Fitting a nanobody to a DUF433 domain

A binder at this site faces a mixed surface. Helices present nonpolar and aromatic side chains beside acidic and basic ones, and covering the oily parts risks cutting the charged ones off from water. The target is a DUF433 domain-containing protein from Cyanophyceae, possibly one domain of it, and the binder is a nanobody (VHH). All structures and binding effects described here are predictions, and none has been measured.

Target sequence: MRVAQIVMDYLAYGWSVEEMCRQHPYLTYSEAHATMGYYFDHQEEIDQEIKQEWEQVQESIKESVPSPFYSRMKAKGLL

Starting nanobody: QVQLVESGGGLVQAGDSLRLSCAASGRTDSKNDMGWFRQALGKEREFVAVILWRVDVPYYTDSVKGRFTISRDNAKNTVYLQMNSLKPEDTAVYYCARRNEDHRGPPDDASSYEYWGQGTQVTVSS

The two are predicted to dock like this:
Amino acid sequence: MRVAQIVMDYLAYGWSVEEMCRQHPYLTYSEAHATMGYYFDHQEEIDQEIKQEWEQVQESIKESVPSPFYSRMKAKGLL
Amino acid sequence: QVQLVESGGGLVQAGDSLRLSCAASGRTDSKNDMGWFRQALGKEREFVAVILWRVDVPYYTDSVKGRFTISRDNAKNTVYLQMNSLKPEDTAVYYCARRNEDHRGPPDDASSYEYWGQGTQVTVSS
Repeated sequence: MRVAQIVMDYLAYGWSVEEMCRQHPYLTYSEAHATMGYYFDHQEEIDQEIKQEWEQVQESIKESVPSPFYSRMKAKGLL
Repeated sequence: QVQLVESGGGLVQAGDSLRLSCAASGRTDSKNDMGWFRQALGKEREFVAVILWRVDVPYYTDSVKGRFTISRDNAKNTVYLQMNSLKPEDTAVYYCARRNEDHRGPPDDASSYEYWGQGTQVTVSS
């Protein structure tokens, strides 16, 4: 489960941690809480990275290589 | 209160482009999601697009992906819907909507939206 997906589910749907776990069967309550805690502690940074990633995808449609943002979040175990 | 006014609708031919605008007035700020719905004659109002205010990431219904682009200009309190490659099935009244501050539901559910414009007609002839 990706941190960015959990955050986008919160931003788009306003889901509680409880609902996130219902929608994502492999997501534990502990992981969801940790993800949202990390997000709120770094909110401006993560919001900007999500915005920049979206913009890069729009500009780089021709490329299939994952973005640096995606790779960094995956390496941290947040994806 | 917030008032939303759509403009830019009209009669066009299939394959044409059209740009809708939605101007917000009253006590407004840019910290709410803004979206577009449409309602064809005899059908239920359906979700078209929303743009998330925190990240400027849009969501679209499947039938308009790749053809429509939602954007916003926060300085003007205006949201836009660029509609390219229009088809007769895009014919509808298009409504601008502002999401509830505490939305807790899918972005394609009209109940998550608090304020609505009066609509602008888009008619696409073949």

Residues are numbered sequentially along each chain, not by an antibody scheme. At the start, the binder's CDR2 loop lays Leu52, Val55, Val57, Pro58 and Tyr59 across target Met8, Leu11, Ala12, Ile50 and Trp54, while its Arg54 and Asp56 pair with target Asp47 and Lys51. In CDR3, Arg99 hydrogen bonds to the backbone of target Ala12, and Pro107 rests against target Tyr13. Each round changes binder residues in the best design so far and is judged against that design.

Round one puts glycine in place of Asp56 and tyrosine in place of Pro106, and the pair is computed to be unfavorable. Asp56 had formed a salt bridge with target Lys51, while Pro106 only grazed target Tyr13. The variant cannot be placed reliably on the target. Adding a glycine and removing a proline may each loosen a loop, but their effects cannot be separated here.

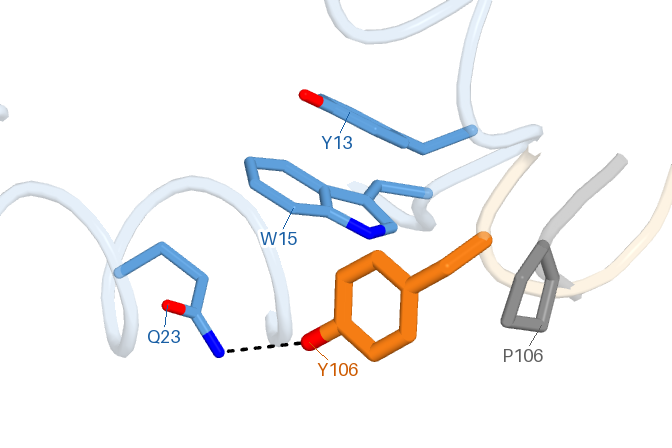
Tyrosine in place of Pro106 is shown near target Tyr13, Trp15 and Gln23, with the old side chain gray, the new one orange and target residues blue. Throughout, dashed lines are the polar contacts of just the one model drawn; the discussion ignores those that don't recur across predictions.

Round two tries phenylalanine in place of Arg54 with tyrosine in place of His103, which is also computed to be unfavorable. Arg54 had lain along target Leu11 and Gln43 and paired with Asp47, whereas His103 only skirted target Leu11, Tyr13 and Gly14. No dependable pose emerges. Phenylalanine offers nothing to a carboxylate, so the missing charge is a plausible cause, though the second swap clouds the inference.

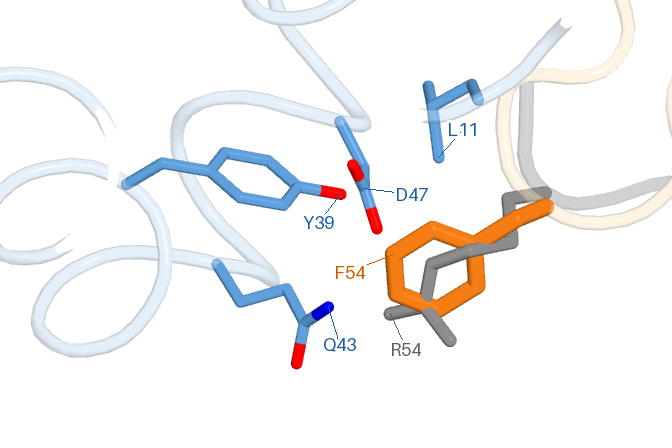
Phenylalanine in place of Arg54, laid onto the earlier pose, is shown with target Leu11, Tyr39, Gln43 and Asp47.

In round three, lysine in place of Arg104 and methionine in place of Pro106 are together computed to be unfavorable. Both original CDR3 residues sat at the fringe, near target Tyr13, yet the variant's position becomes uncertain. Such faint contacts do not explain the result.

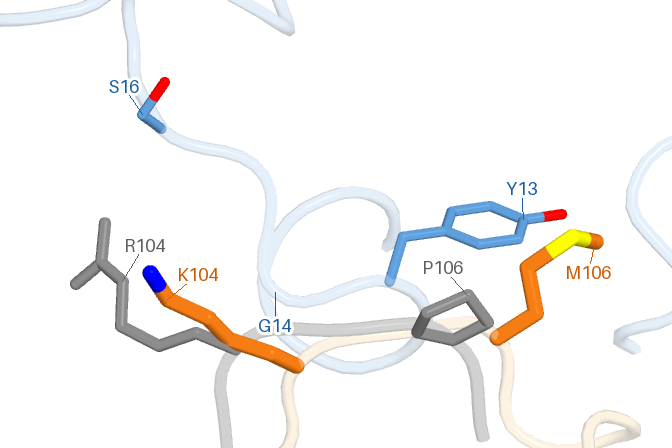
Methionine in place of Pro106 and lysine in place of Arg104 are shown with target Tyr13, Gly14 and Ser16.

Round four makes a single swap, valine in place of Arg54, and it is computed to be unfavorable. The model again finds no trustworthy arrangement. Valine is short and uncharged, so it probably can neither reach along target Leu11 and Gln43 nor compensate Asp47. This time the loss belongs to position 54 alone.

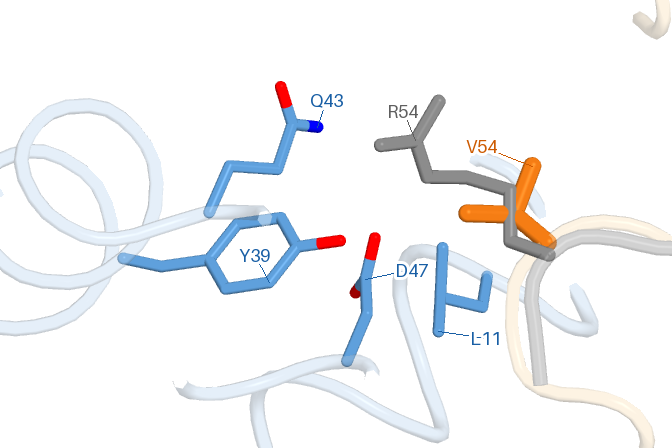
Valine in place of Arg54, laid onto the earlier pose, is shown with target Leu11, Tyr39, Gln43 and Asp47.

Tyrosine in place of His103, by itself in round five, is computed to be about neutral. Where histidine made only glancing contact, tyrosine hydrogen bonds to the backbone of target Leu11 and leans on Tyr13 and Gly14. New contacts need not bring a net gain, perhaps because the groups involved must give up water to make them. The result also points to Arg54 as the likelier source of the loss in round two. The starting nanobody remains the best design so far.

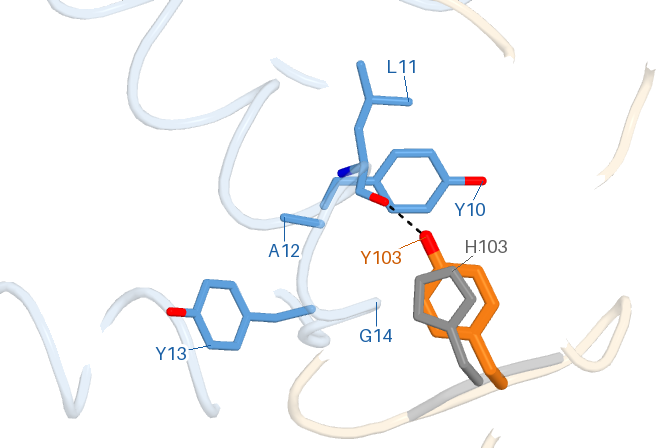
Tyrosine in place of His103 is shown with target Tyr10 through Gly14.

Round six sets tyrosine in place of Val55, a change computed to be unfavorable. Valine had nestled among target Met8, Leu11, Asp47 and Ile50, in the middle of the site. With tyrosine there is no convincing pose, which suggests that the space is too tight for a large ring.

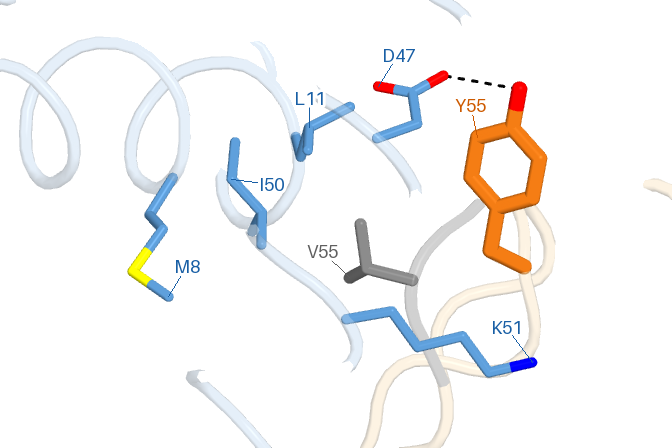
Tyrosine in place of Val55 is shown with target Met8, Leu11, Asp47, Ile50 and Lys51.

Round seven sets isoleucine in place of Val57, and this is computed to be favorable. The side chain touches target Met8 and Trp54 both before and after. Isoleucine keeps valine's branched shape and adds one carbon, so it probably fills the space between these nonpolar partners more fully. The design with Ile57 becomes the best design so far.

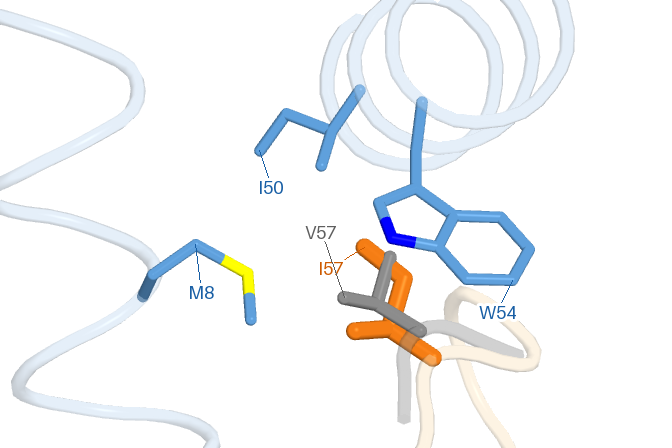
Isoleucine in place of Val57 is shown with target Met8, Ile50 and Trp54.

Round eight combines phenylalanine in place of Tyr59 with glutamate in place of Arg99, and is computed to be unfavorable. Tyr59 had covered target Met8 and Ala12, and Arg99 had hydrogen bonded to the Ala12 backbone. Neither replacement keeps a lasting contact. Elsewhere, binder Lys31 pairs with target Glu44 and binder Arg104 meets target Tyr10, while target Lys51 loses binder Asp56 and finds the binder's like-charged Arg72 nearby. Glutamate cannot donate a hydrogen bond as arginine does, which may contribute, but neither swap is tested alone.

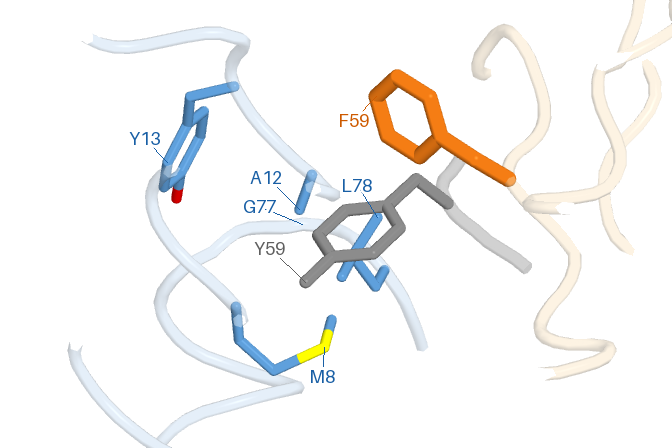
Phenylalanine in place of Tyr59 is shown with target Met8, Ala12, Tyr13, Gly77 and Leu78.

Tryptophan in place of Tyr59, in round nine, is computed to be unfavorable. The larger ring leaves target Met8 and Ala12 and settles against Tyr13, Gly77 and Leu78. It apparently does not fit where tyrosine did, and its new neighbors do not seem to make up the difference.

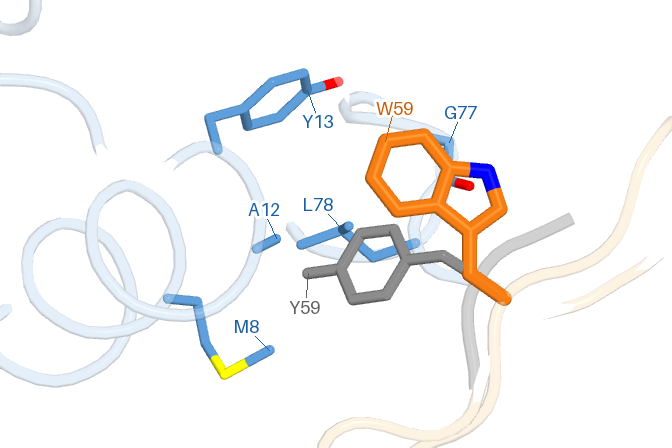
Tryptophan in place of Tyr59 is shown with target Met8, Ala12, Tyr13, Gly77 and Leu78.

Round ten brings proline in place of Val55 and leucine in place of Arg104, a pair computed to be strongly unfavorable. In the best design so far, Val55 sits against target Leu11, Asp47 and Ile50, while Arg104 merely brushes target Gly14. The variant has no reliable placement. Proline restricts the backbone and could distort CDR2 at a central position, although the leucine may share the blame.

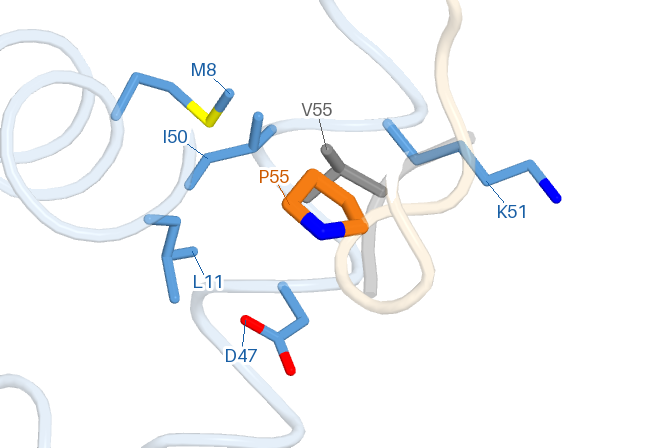
Proline in place of Val55 is shown with target Met8, Leu11, Asp47, Ile50 and Lys51.

Round eleven brings serine in place of Gly105 and valine in place of Pro107, a pair computed to be favorable. Position 105 stays peripheral, shifting from target Ala12 and Tyr13 toward Tyr13 and Gly14. Pro107 had rested on target Ala12 and Tyr13, and valine keeps the Ala12 contact while adding a backbone-to-backbone hydrogen bond with it. Proline has no amide hydrogen to donate, so this is an appealing explanation, though the serine may matter too.

Other contacts shift as well. Binder Leu52 reaches target Met8 and binder His103 reaches target Tyr10, while target Lys51 loses its salt bridge to binder Asp56 and comes close to binder Arg72. A design can thus be predicted to improve even as it gives up a charge pair. Ser105 and Val107 are carried forward with Ile57.

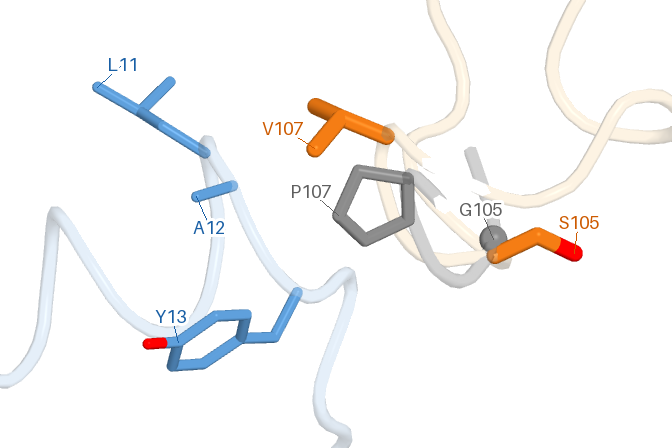
Valine in place of Pro107 and serine in place of Gly105 are shown with target Leu11, Ala12 and Tyr13.

In round twelve, asparagine in place of Tyr59 is computed to be unfavorable. The small polar side chain gives up target Met8 and Ala12 and only skims Gly77 and Leu78. Binder Arg54 gains contact with target Leu11, and target Lys51 trades binder Arg72 for Asp56 again, but these changes do not rescue the design. With both a larger and a smaller residue faring worse, tyrosine's size appears well matched to this spot.

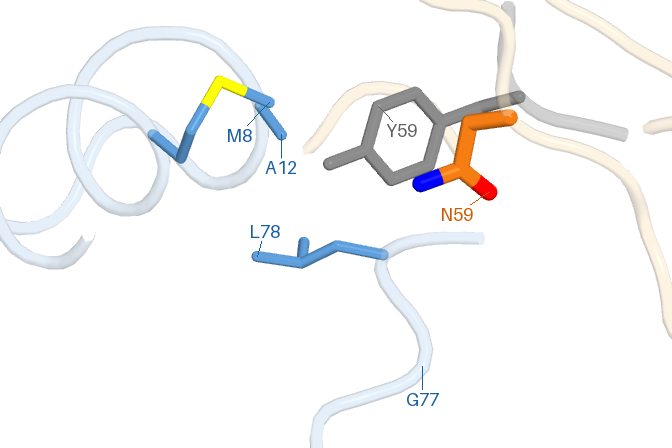
Asparagine in place of Tyr59 is shown with target Met8, Ala12, Gly77 and Leu78.

Aspartate in place of Leu52 and isoleucine in place of Glu101 make up round thirteen, which is computed to be strongly unfavorable. Leu52 had covered target Met8, Leu11 and Ala12, whereas Glu101 scarcely reached target Tyr10. The model cannot settle on a complex. Pressing a carboxylate onto a nonpolar patch is generally costly, making the aspartate the likelier cause, though it is not isolated.

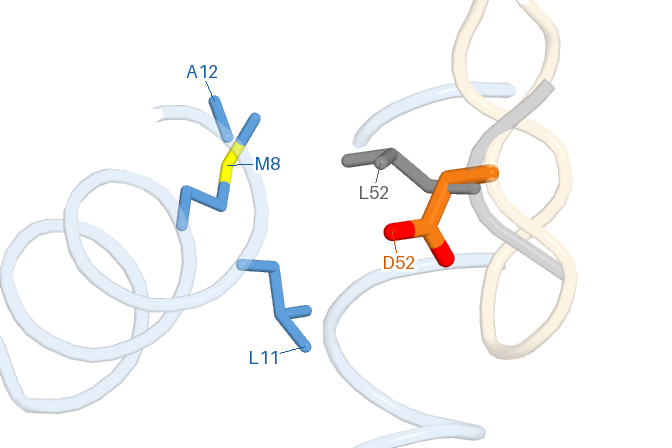
Aspartate in place of Leu52 is shown with target Met8, Leu11 and Ala12.

Round fourteen tests methionine in place of Pro58, and the swap is computed to be unfavorable. Proline had lain against target Trp54, but methionine finds no consistent partner, and binder Leu52 slips off target Met8 and Leu11. In exchange, binder Arg54 hydrogen bonds to target Gln43, binder Val55 meets target Met8, and binder Asp56 displaces Arg72 beside target Lys51. The rigid proline ring may both suit the flat tryptophan and hold CDR2 in shape.

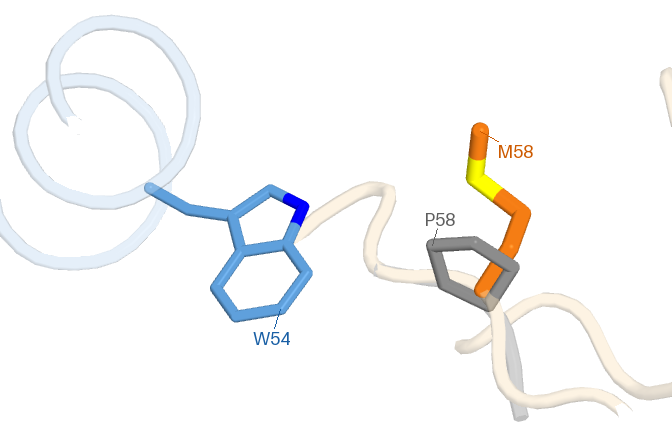
Methionine in place of Pro58 is shown with target Trp54.

Round fifteen joins histidine in place of Asn32 to tyrosine in place of His103, and the combination is computed to be favorable. Position 32, in CDR1, has no persistent target contact before or after. Tyr103 lies against target Tyr10 and Leu11 as histidine did, but without the hydrogen bond to Tyr10. Binder Val55 takes over from Leu52 on target Met8, and binder Asp56 regains target Lys51 as binder Arg72 withdraws. The better charge pairing may help. Tyr103 was neutral on the starting design, so the gain could come from His32, from tyrosine in its altered surroundings, or from both. Both swaps are kept.

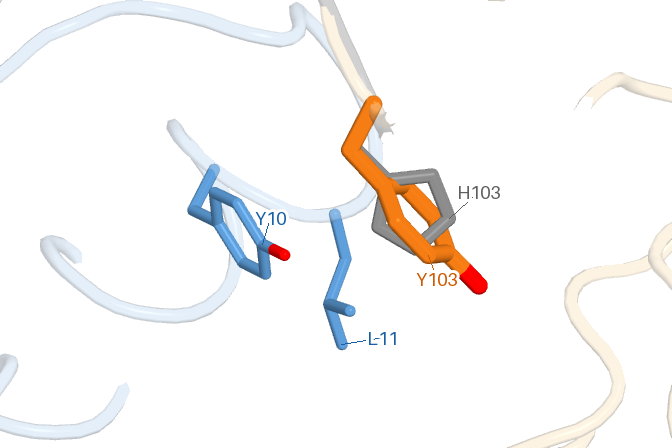
Tyrosine in place of His103 is shown with target Tyr10 and Leu11.

In round sixteen, methionine in place of Arg54 is computed to be strongly unfavorable. Arginine had held a salt bridge with target Asp47, and without it no credible pose is found. Methionine is long and flexible but uncharged. Taken with the phenylalanine and valine variants, this suggests that the position needs arginine's charged tip.

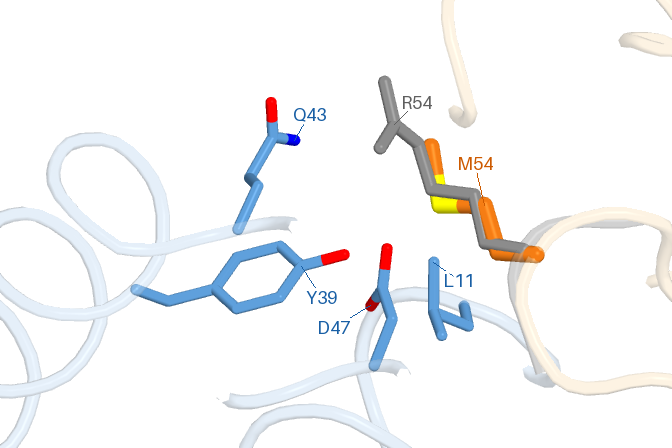
Methionine in place of Arg54 is shown with target Leu11, Tyr39, Gln43 and Asp47.

The best design overall is that of round fifteen, carrying His32, Ile57, Tyr103, Ser105 and Val107. It is computed to be far more favorable than the start, and its interface is predicted with confidence.

Final nanobody: QVQLVESGGGLVQAGDSLRLSCAASGRTDSKHDMGWFRQALGKEREFVAVILWRVDIPYYTDSVKGRFTISRDNAKNTVYLQMNSLKPEDTAVYYCARRNEDYRSPVDDASSYEYWGQGTQVTVSS

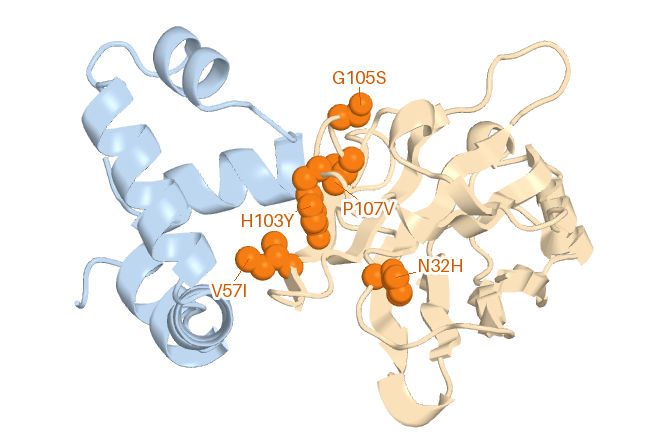
The whole final complex is shown with the target pale blue, the binder pale orange and the side chains that differ from the start as orange spheres.

The predictions favor a binder whose CDR2 carries the interface with closely fitted side chains. That means leucine at 52 over target Leu11 and Ala12, compact valine at 55 among target Met8, Asp47 and Ile50, isoleucine at 57 and proline at 58 against target Trp54, and tyrosine at 59 over target Met8 and Ala12. They favor arginine at 54 opposite target Asp47, while the pairing of binder Asp56 with target Lys51 appears more negotiable. In CDR3, the favored design hydrogen bonds to the target backbone, through Arg99 to Leu11 and through the Val107 main chain to Ala12, and sets Tyr103 and Pro106 against target Tyr10 and Tyr13 respectively.

The predictions argue against nonpolar replacements at 54, a bulky ring at 55, a flexible chain at 58, and a much larger or smaller residue at 59. On the weaker evidence of paired swaps, they also discourage a negative charge at 52 or 99, proline at 55, glycine at 56, and replacing Arg104 or Pro106.